The target is a transcription regulator, or possibly one domain of it.

Target sequence: MNNASVPMYQRMMMQIIHEIEAGILKENDKLPSEQQLGEIFSISRITVRKALEELQFRHFIYKKRGQGSFVLSRKQRNKYYKYLDIKEKINEMNLMPRSEINKFNIIADKRYSKVKENMDLSSTDYIYEIEKTYFGDRERIMFSHCFIDYARFPEIKIDELENEEILPILYGKYDLVPDSIDTSSTAAIIKKNDQEYLDANVGDPKVIRKVEVIENKKIVLSEVSEVVGFLPMYL

Starting minibinder sequence: LGIEVRNRVLPPGLSEEERELQRRYTADVIEQARDAIRELSAMLAEARADDSLSDAERERQVSAYEFGIRYFEAHLEEALEEAAQ

Predicted structure:
Amino acid sequence: MNNASVPMYQRMMMQIIHEIEAGILKENDKLPSEQQLGEIFSISRITVRKALEELQFRHFIYKKRGQGSFVLSRKQRNKYYKYLDIKEKINEMNLMPRSEINKFNIIADKRYSKVKENMDLSSTDYIYEIEKTYFGDRERIMFSHCFIDYARFPEIKIDELENEEILPILYGKYDLVPDSIDTSSTAAIIKKNDQEYLDANVGDPKVIRKVEVIENKKIVLSEVSEVVGFLPMYL
Amino acid sequence: LGIEVRNRVLPPGLSEEERELQRRYTADVIEQARDAIRELSAMLAEARADDSLSDAERERQVSAYEFGIRYFEAHLEEALEEAAQ
Repeated sequence: MNNASVPMYQRMMMQIIHEIEAGILKENDKLPSEQQLGEIFSISRITVRKALEELQFRHFIYKKRGQGSFVLSRKQRNKYYKYLDIKEKINEMNLMPRSEINKFNIIADKRYSKVKENMDLSSTDYIYEIEKTYFGDRERIMFSHCFIDYARFPEIKIDELENEEILPILYGKYDLVPDSIDTSSTAAIIKKNDQEYLDANVGDPKVIRKVEVIENKKIVLSEVSEVVGFLPMYL
Repeated sequence: LGIEVRNRVLPPGLSEEERELQRRYTADVIEQARDAIRELSAMLAEARADDSLSDAERERQVSAYEFGIRYFEAHLEEALEEAAQ
């Protein structure tokens, strides 16, 4: 066990992160087994699992089904988990980033039946509906509307979403292993109706971004976002 | 505007076959971005020449098309970098 100031799982985690960022552990390298890591760091397997869960949650490693844990480089994190980090973009513009959850619902009735159908769900299956607004200072600059397969990701809590973005939770807590991430980006303009959700002038540029996460040949997450176009958008 | 670029990103640890698929998806992004830039450039030229637009309306359209061009130029640059790997 380590000193009281540094939990043992954090010590292993920090060492692995250091080796990844220093290039000692290279992209796609396979990590030692849980047993081997416990021997290397002189810690229990339970503590190893906690460290590996945190590393996966932070996108330093990925899992391949039945094959173990593998290293993600910084470049791979940017390439394969490249969701618009809107808060970082807002901060780069010297604005204060903030977000609010406008809706967090579990849809158990027949609403959104077309969304459920696209996700290979029946009208009686459950989905999450999550709606968020992102701010730069006092201005609403991004609006997102997201649907998630409930049965695949049960018991997502609203307070988890207040502290983290959706996808880190799905990767870390639920071991999401996508087949692919399908995206589209549409250059468009702000219309009158958009002013209900965004602080922009009619005719200003915007981007409409759609994301679908595919796992086992079905859509498990579907998101549509609208972003005011003063931000650089390299999706 | 309404001009769309679509992409599909495969997860890390690709097989040789999956790597070839990813290269084809990247090539599709390159082609789509070039087409989007060409179409937006034509719309920009039309807006600049349109006598029926007020000065304010023309300036707004020009600004929006210029943004769209810069946006898809960034997409193109990123896709070209990916294809070079």

All structures here, and the effect of every mutation, are computed predictions rather than measurements.

What does p.Val9Phe do in the binder's first strand?

Prediction: Binding is weaker in the model. Val9 rests against target Tyr80 and hydrogen-bonds through its backbone to Ile181. Phe9 keeps that bond but lies against target Lys79 and Thr183 instead, and binder Pro11 loses contact with target Asp179. The ring may be too bulky for valine's place.

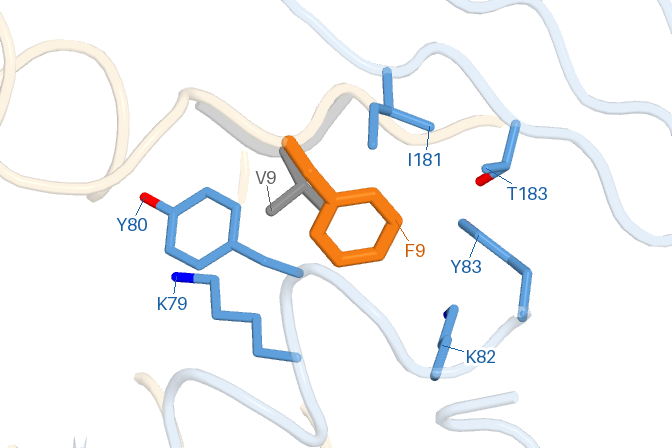
p.Val9Phe near target Lys79, Tyr80 and Thr183, with the old side chain gray, the new one orange and target residues blue. These views use one predicted model apiece and draw its polar contacts as dashes; the text goes by what most predictions agree on, which may be fewer bonds.

How does p.Pro11Leu fare in the loop after that strand?

Prediction: It underperforms in silico. Pro11 lies against target Asp179. Leucine, which has the backbone NH that proline lacks, adds a backbone hydrogen bond there and reaches target Pro178. However, binder Val9 leaves target Tyr80, which may offset those gains.

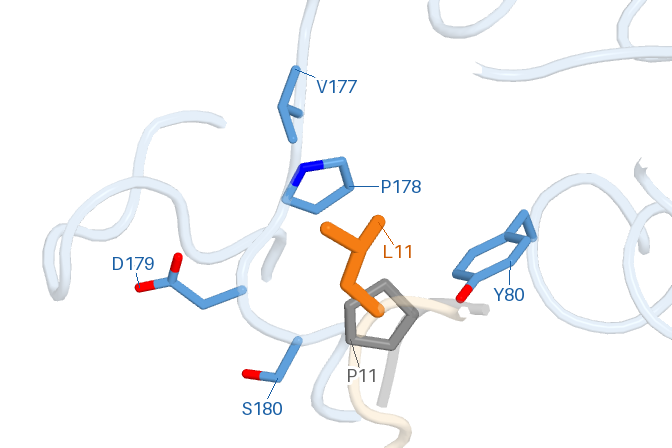
p.Pro11Leu beside target Pro178 and Asp179.

What happens when p.Leu1Lys and p.Arg6Met are combined?

Prediction: The pair is predicted to destabilize the complex severely. At the binder's tip, Leu1 covers target Ala187, Ala188 and Ile189, while strand residue Arg6 only grazes Thr183 and Ser184. The variant has no reliable placement. Lysine plausibly suits that nonpolar patch poorly, but either mutation could be responsible.

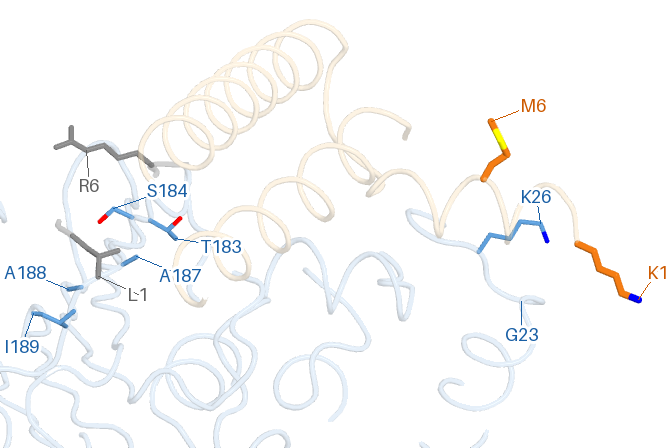
p.Leu1Lys and p.Arg6Met laid onto the earlier pose, with target Thr183, Ser184, Ala187 and Ile189.

How does the loop respond to p.Pro11Glu?

Prediction: Computed binding is much weaker. Glu11 hardly reaches target Pro178 and Asp179. Binder Pro12 also loses target Tyr62, and Gly13 loses its backbone hydrogen bond to target Lys64. Repulsion between glutamate and Asp179 may dislodge the loop.

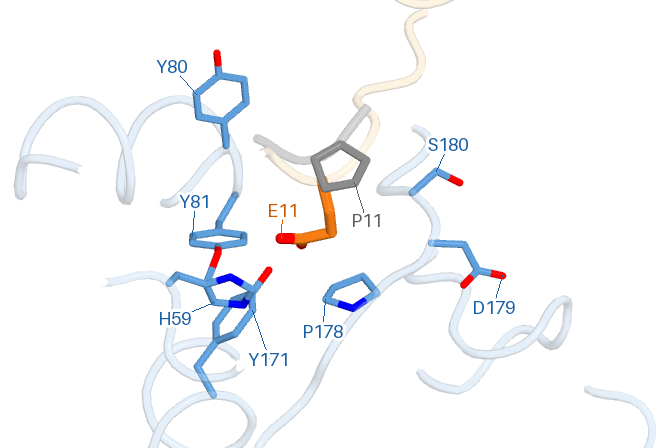
p.Pro11Glu with target Tyr80, Pro178 and Asp179.

What is the effect of p.Leu10Gln at the end of the strand?

Prediction: It is expected to impair binding sharply. Leu10 only brushes target Tyr80, Asp179 and Ser180, and Gln10 is similarly peripheral. Target Lys79 gains packing from binder Val9 and loses it from Glu82. These small shifts do not explain so large a drop.

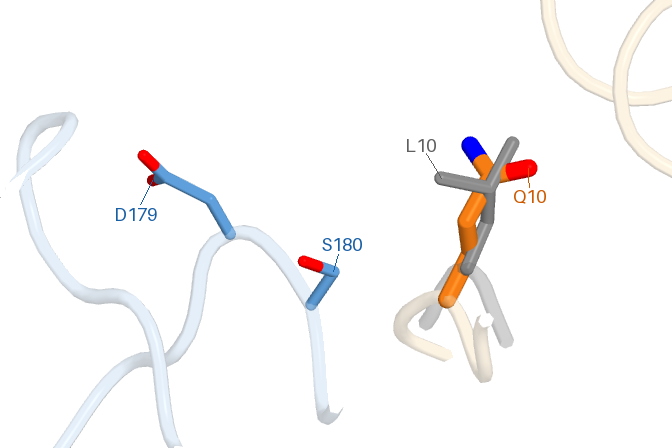
p.Leu10Gln near target Asp179 and Ser180.

What follows from p.Pro11Arg together with p.Val29Leu?

Prediction: The variant outperforms the starting design in silico and becomes the current lead. Arg11 retains proline's contact with target Asp179 and adds a backbone hydrogen bond to it. Position 29, in the binder's first helix, has no steady target contact before or after, while binder Tyr71 gains target Leu235. Leu11 made the same backbone bond without benefit, so arginine's positive charge near Asp179 may matter, though Leu29 could also contribute.

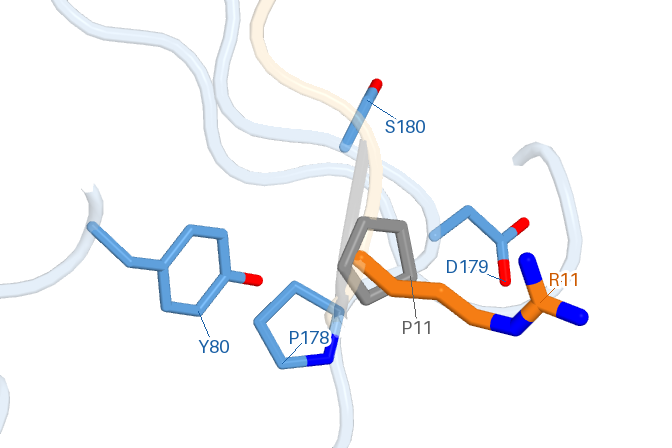
p.Pro11Arg beside target Asp179 and Ser180.

How do p.Val5Tyr and p.Arg8Gln affect the strand?

Prediction: Modelled binding is far weaker than for the current lead. Val5 pairs through its backbone with target Ser185, and Arg8 lies across Ser180 and Asp182, forming a salt bridge with the latter. The variant cannot be docked with confidence. Glutamine cannot form that bridge and tyrosine adds bulk, but their effects are not separated.

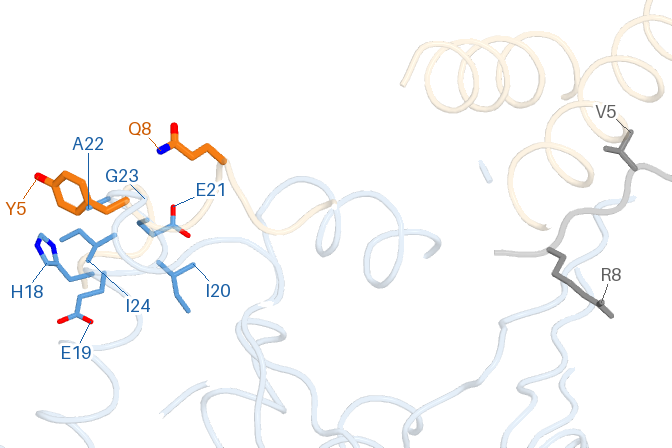
p.Val5Tyr and p.Arg8Gln laid onto the earlier pose, with target His18 through Ile24 drawn.

What does p.Arg60Gln do in the binder's second helix?

Prediction: It is predicted to stabilize the complex, and the current lead now carries it. Arg60 only skims target Val202 and Gly203. Gln60 hydrogen-bonds to the Val202 backbone and settles against Gly203, although binder Ala74 loses target Tyr234. The shorter, neutral amide seems to fit this loop's backbone better.

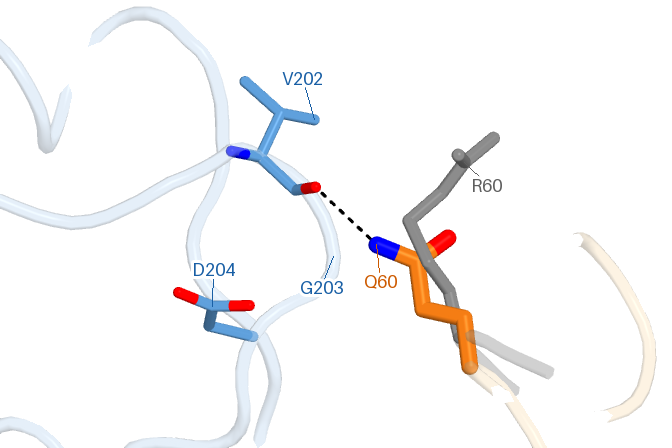
p.Arg60Gln beside target Val202, Gly203 and Asp204.

What comes of pairing p.Arg8Tyr with p.His75Trp?

Prediction: The variant underperforms badly in silico. Tyr8 still touches target Asp182 but gives up the salt bridge and Ser180. In the second helix, His75 scarcely meets target Ser185, whereas Trp75 rests on Met233. Binder Asn7 gains a backbone hydrogen bond to target Thr183, and Tyr71 reaches target Leu231. The lost charge pair may outweigh these gains, or tryptophan may itself be costly.

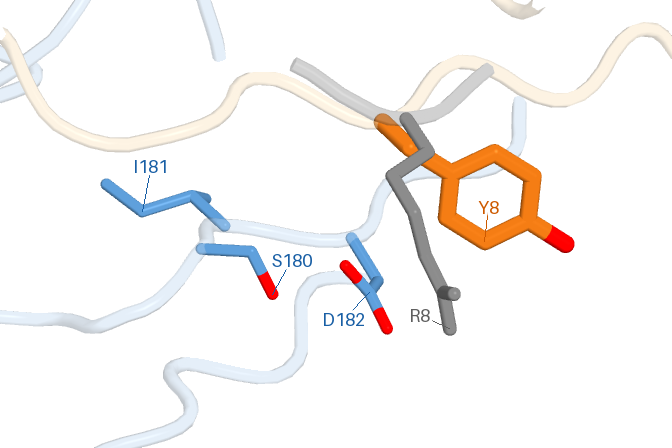
p.Arg8Tyr with target Ser180, Ile181 and Asp182.

How does the binder take p.Gly2Trp with p.Tyr71Val?

Prediction: These mutations are predicted to impair binding greatly. Strand residue Gly2 pairs with the backbone of target Ala187, while helical Tyr71 hydrogen-bonds to Ser185 and contacts Val207. No dependable arrangement emerges for the variant. Crowding by tryptophan and a gap left by valine are both possible causes.

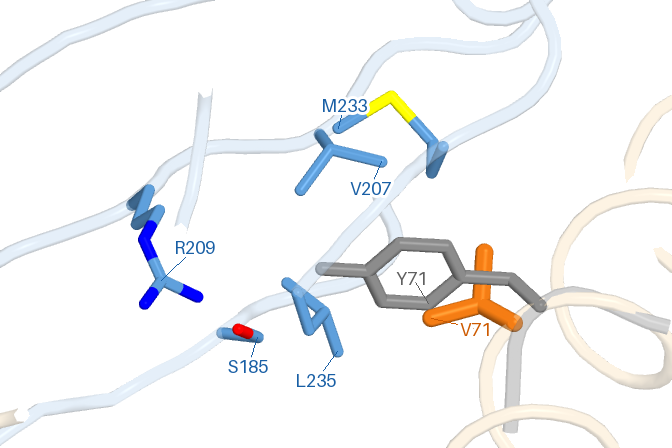
p.Tyr71Val laid onto the earlier pose, near target Ser185 and Val207.

What about p.Arg8Lys combined with p.Gln85Lys?

Prediction: Expected binding is weaker. Lys8 preserves the salt bridge to target Asp182 and adds a hydrogen bond to Ser180. At the binder's end, Gln85 only grazes target Lys75, whereas Lys85 sits near the like charge of target Lys79. That repulsion may explain the loss despite new packing by binder Asn7, Pro12 and Leu29, but Lys8 is not tested alone.

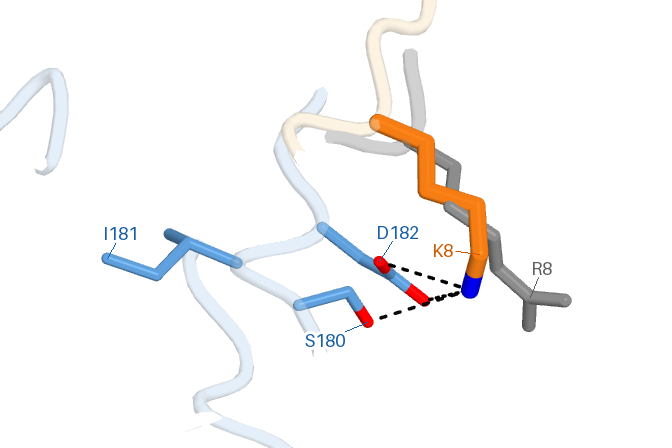
p.Arg8Lys with target Ser180 and Asp182.

What results from p.Asn7Leu, p.Pro12Asn and p.Glu78Trp together?

Prediction: The trio is predicted to destabilize the complex markedly. Asn7 pairs with the backbone of target Thr183, Pro12 nestles against target Tyr62, Leu72 and Tyr80, and helical Glu78 has no consistent partner. The variant's position is unresolved. Putting polar asparagine in proline's hydrophobic niche is one plausible cause among the changes.

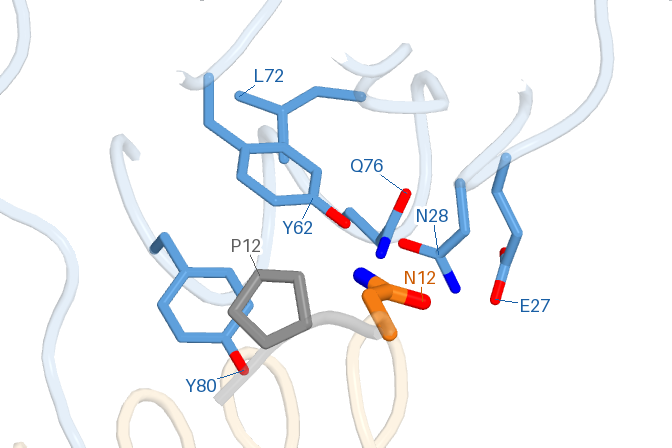
p.Pro12Asn laid onto the earlier pose, among target Tyr62, Leu72 and Tyr80.

How does the second helix respond to p.Phe72Lys and p.His75Ile?

Prediction: Binding is far weaker in silico. In the current lead, Phe72 contacts target Ala187 and His75 brushes Ser185. The variant docks differently, with Lys72 and Ile75 just skimming target Ile40 and Arg11, respectively. Swapping a hydrophobic ring for a charge may disfavor the original site, though isoleucine's role is unknown.

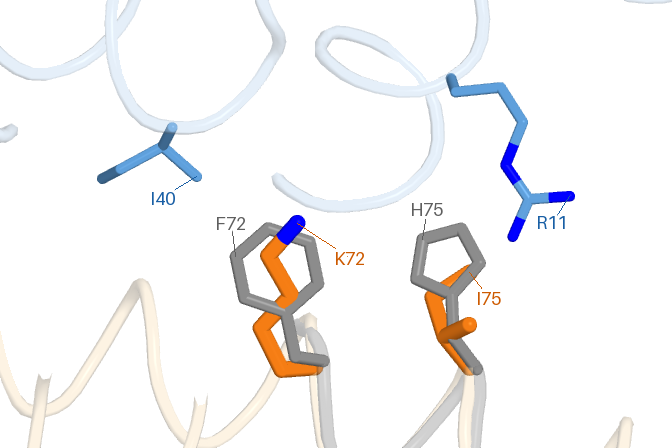
p.Phe72Lys and p.His75Ile with target Arg11 and Ile40, the old binder laid onto the new pose.

What do p.Leu1Val, p.Gly68Phe and p.His75Leu do jointly?

Prediction: They are predicted to improve binding, and all three enter the current lead. Val1 keeps target Ala187 and Ile189 but releases Ala188. In the second helix, Gly68 hardly touches target Ala187, whereas Phe68 spans Ala187, Ala188, Ile189 and Pro205. Leu75 trades histidine's faint contact with target Ser185 for packing against Pro232 and Met233.

Binder Glu4 and Val9 gain target Thr186 and Leu235, respectively, and Asn7 hydrogen-bonds to the target Tyr234 backbone. Binder Tyr71 loses target Ser185, including the hydrogen bond, and Phe67 loses target Val207. Fuller hydrophobic coverage probably outweighs these losses, though no single mutation can be credited.

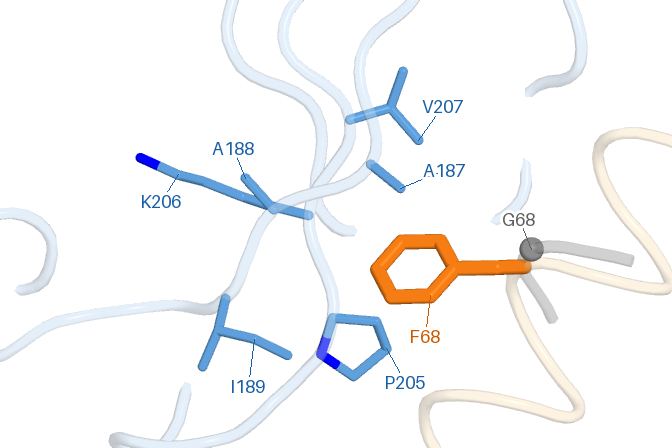
p.Gly68Phe with target Ala187, Ala188, Ile189 and Pro205.

What is the effect of p.Pro12Leu, p.Gly13Gln and p.Tyr71Leu?

Prediction: The variant falls far short of the current lead in silico. In that lead, Pro12 sits against target Tyr62, Leu72 and Tyr80, Gly13 makes a backbone hydrogen bond to Asn28, and Tyr71 contacts Val207 and Pro232. The variant has no trustworthy pose. The loop may need the distinctive geometry of proline and glycine, or the helix may need its aromatic ring.

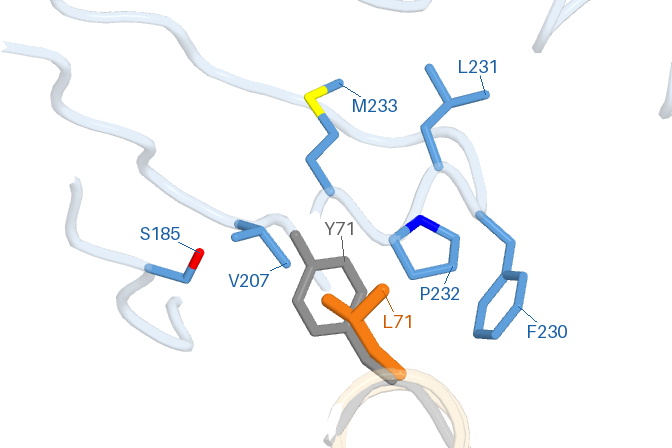
p.Tyr71Leu laid onto the earlier pose, near target Val207 and Pro232.

What does p.Gly2Glu do at the start of the strand?

Prediction: Computed binding is essentially unchanged, and the current lead stays. Gly2's backbone hydrogen bond to target Ala187 disappears, Glu2 only brushes Thr186 and Ala187, and binder Val1 loses Ala187. This end of the strand apparently can loosen at little cost.

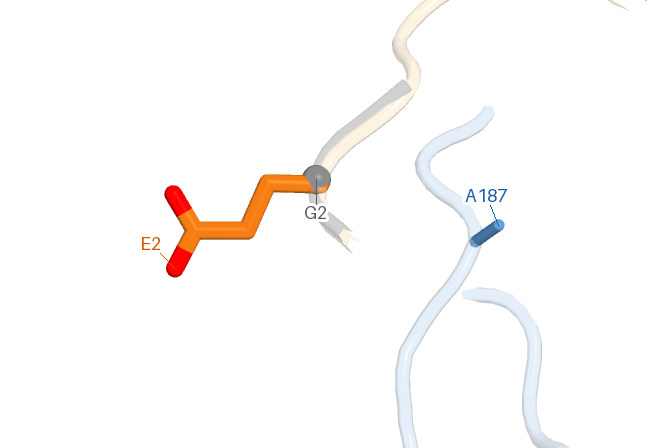
p.Gly2Glu near target Ala187, the old binder laid onto the new pose.

The best design overall carries p.Leu1Val, p.Pro11Arg, p.Val29Leu, p.Arg60Gln, p.Gly68Phe and p.His75Leu. Its predicted binding is far stronger than the starting design's, and its interface is modelled with confidence.

Final sequence: VGIEVRNRVLRPGLSEEERELQRRYTADLIEQARDAIRELSAMLAEARADDSLSDAEREQQVSAYEFFIRYFEALLEEALEEAAQ

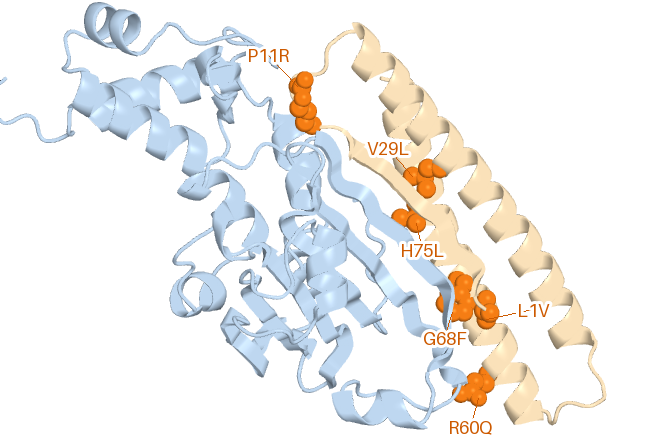
The final complex, with the target pale blue, the binder pale orange and side chains that differ from the start as orange spheres.

For this target, the predictions favor a binder strand that pairs backbone to backbone along target Asp179 to Ala187. Along it, they favor a compact nonpolar side chain at binder position 9, leucine at 10 and a positive charge at 8 facing target Asp182. Arginine fits at 11, although it ends up near the like charge of target Lys64. Binder Pro12 occupies the niche formed by target Tyr62, Leu72 and Tyr80.

On the second helix, the predictions favor a neutral hydrogen-bonding side chain at 60 for the target Val202 backbone, aromatic rings at 67, 68 and 71, and leucine at 75. Together with binder Val1, the rings and leucine cover the nonpolar surface around target Ala187, Ile189, Pro205, Val207, Pro232 and Met233. Binder Glu82 supplies a negative partner for target Lys79.

The predictions argue against phenylalanine at binder position 9, glutamine at 10, and glutamate or leucine at 11. Less certainly, since these changes come only in combinations, they argue against lysine at 1, 72 or 85, losing the charge at 8, and replacing Pro12 or Tyr71.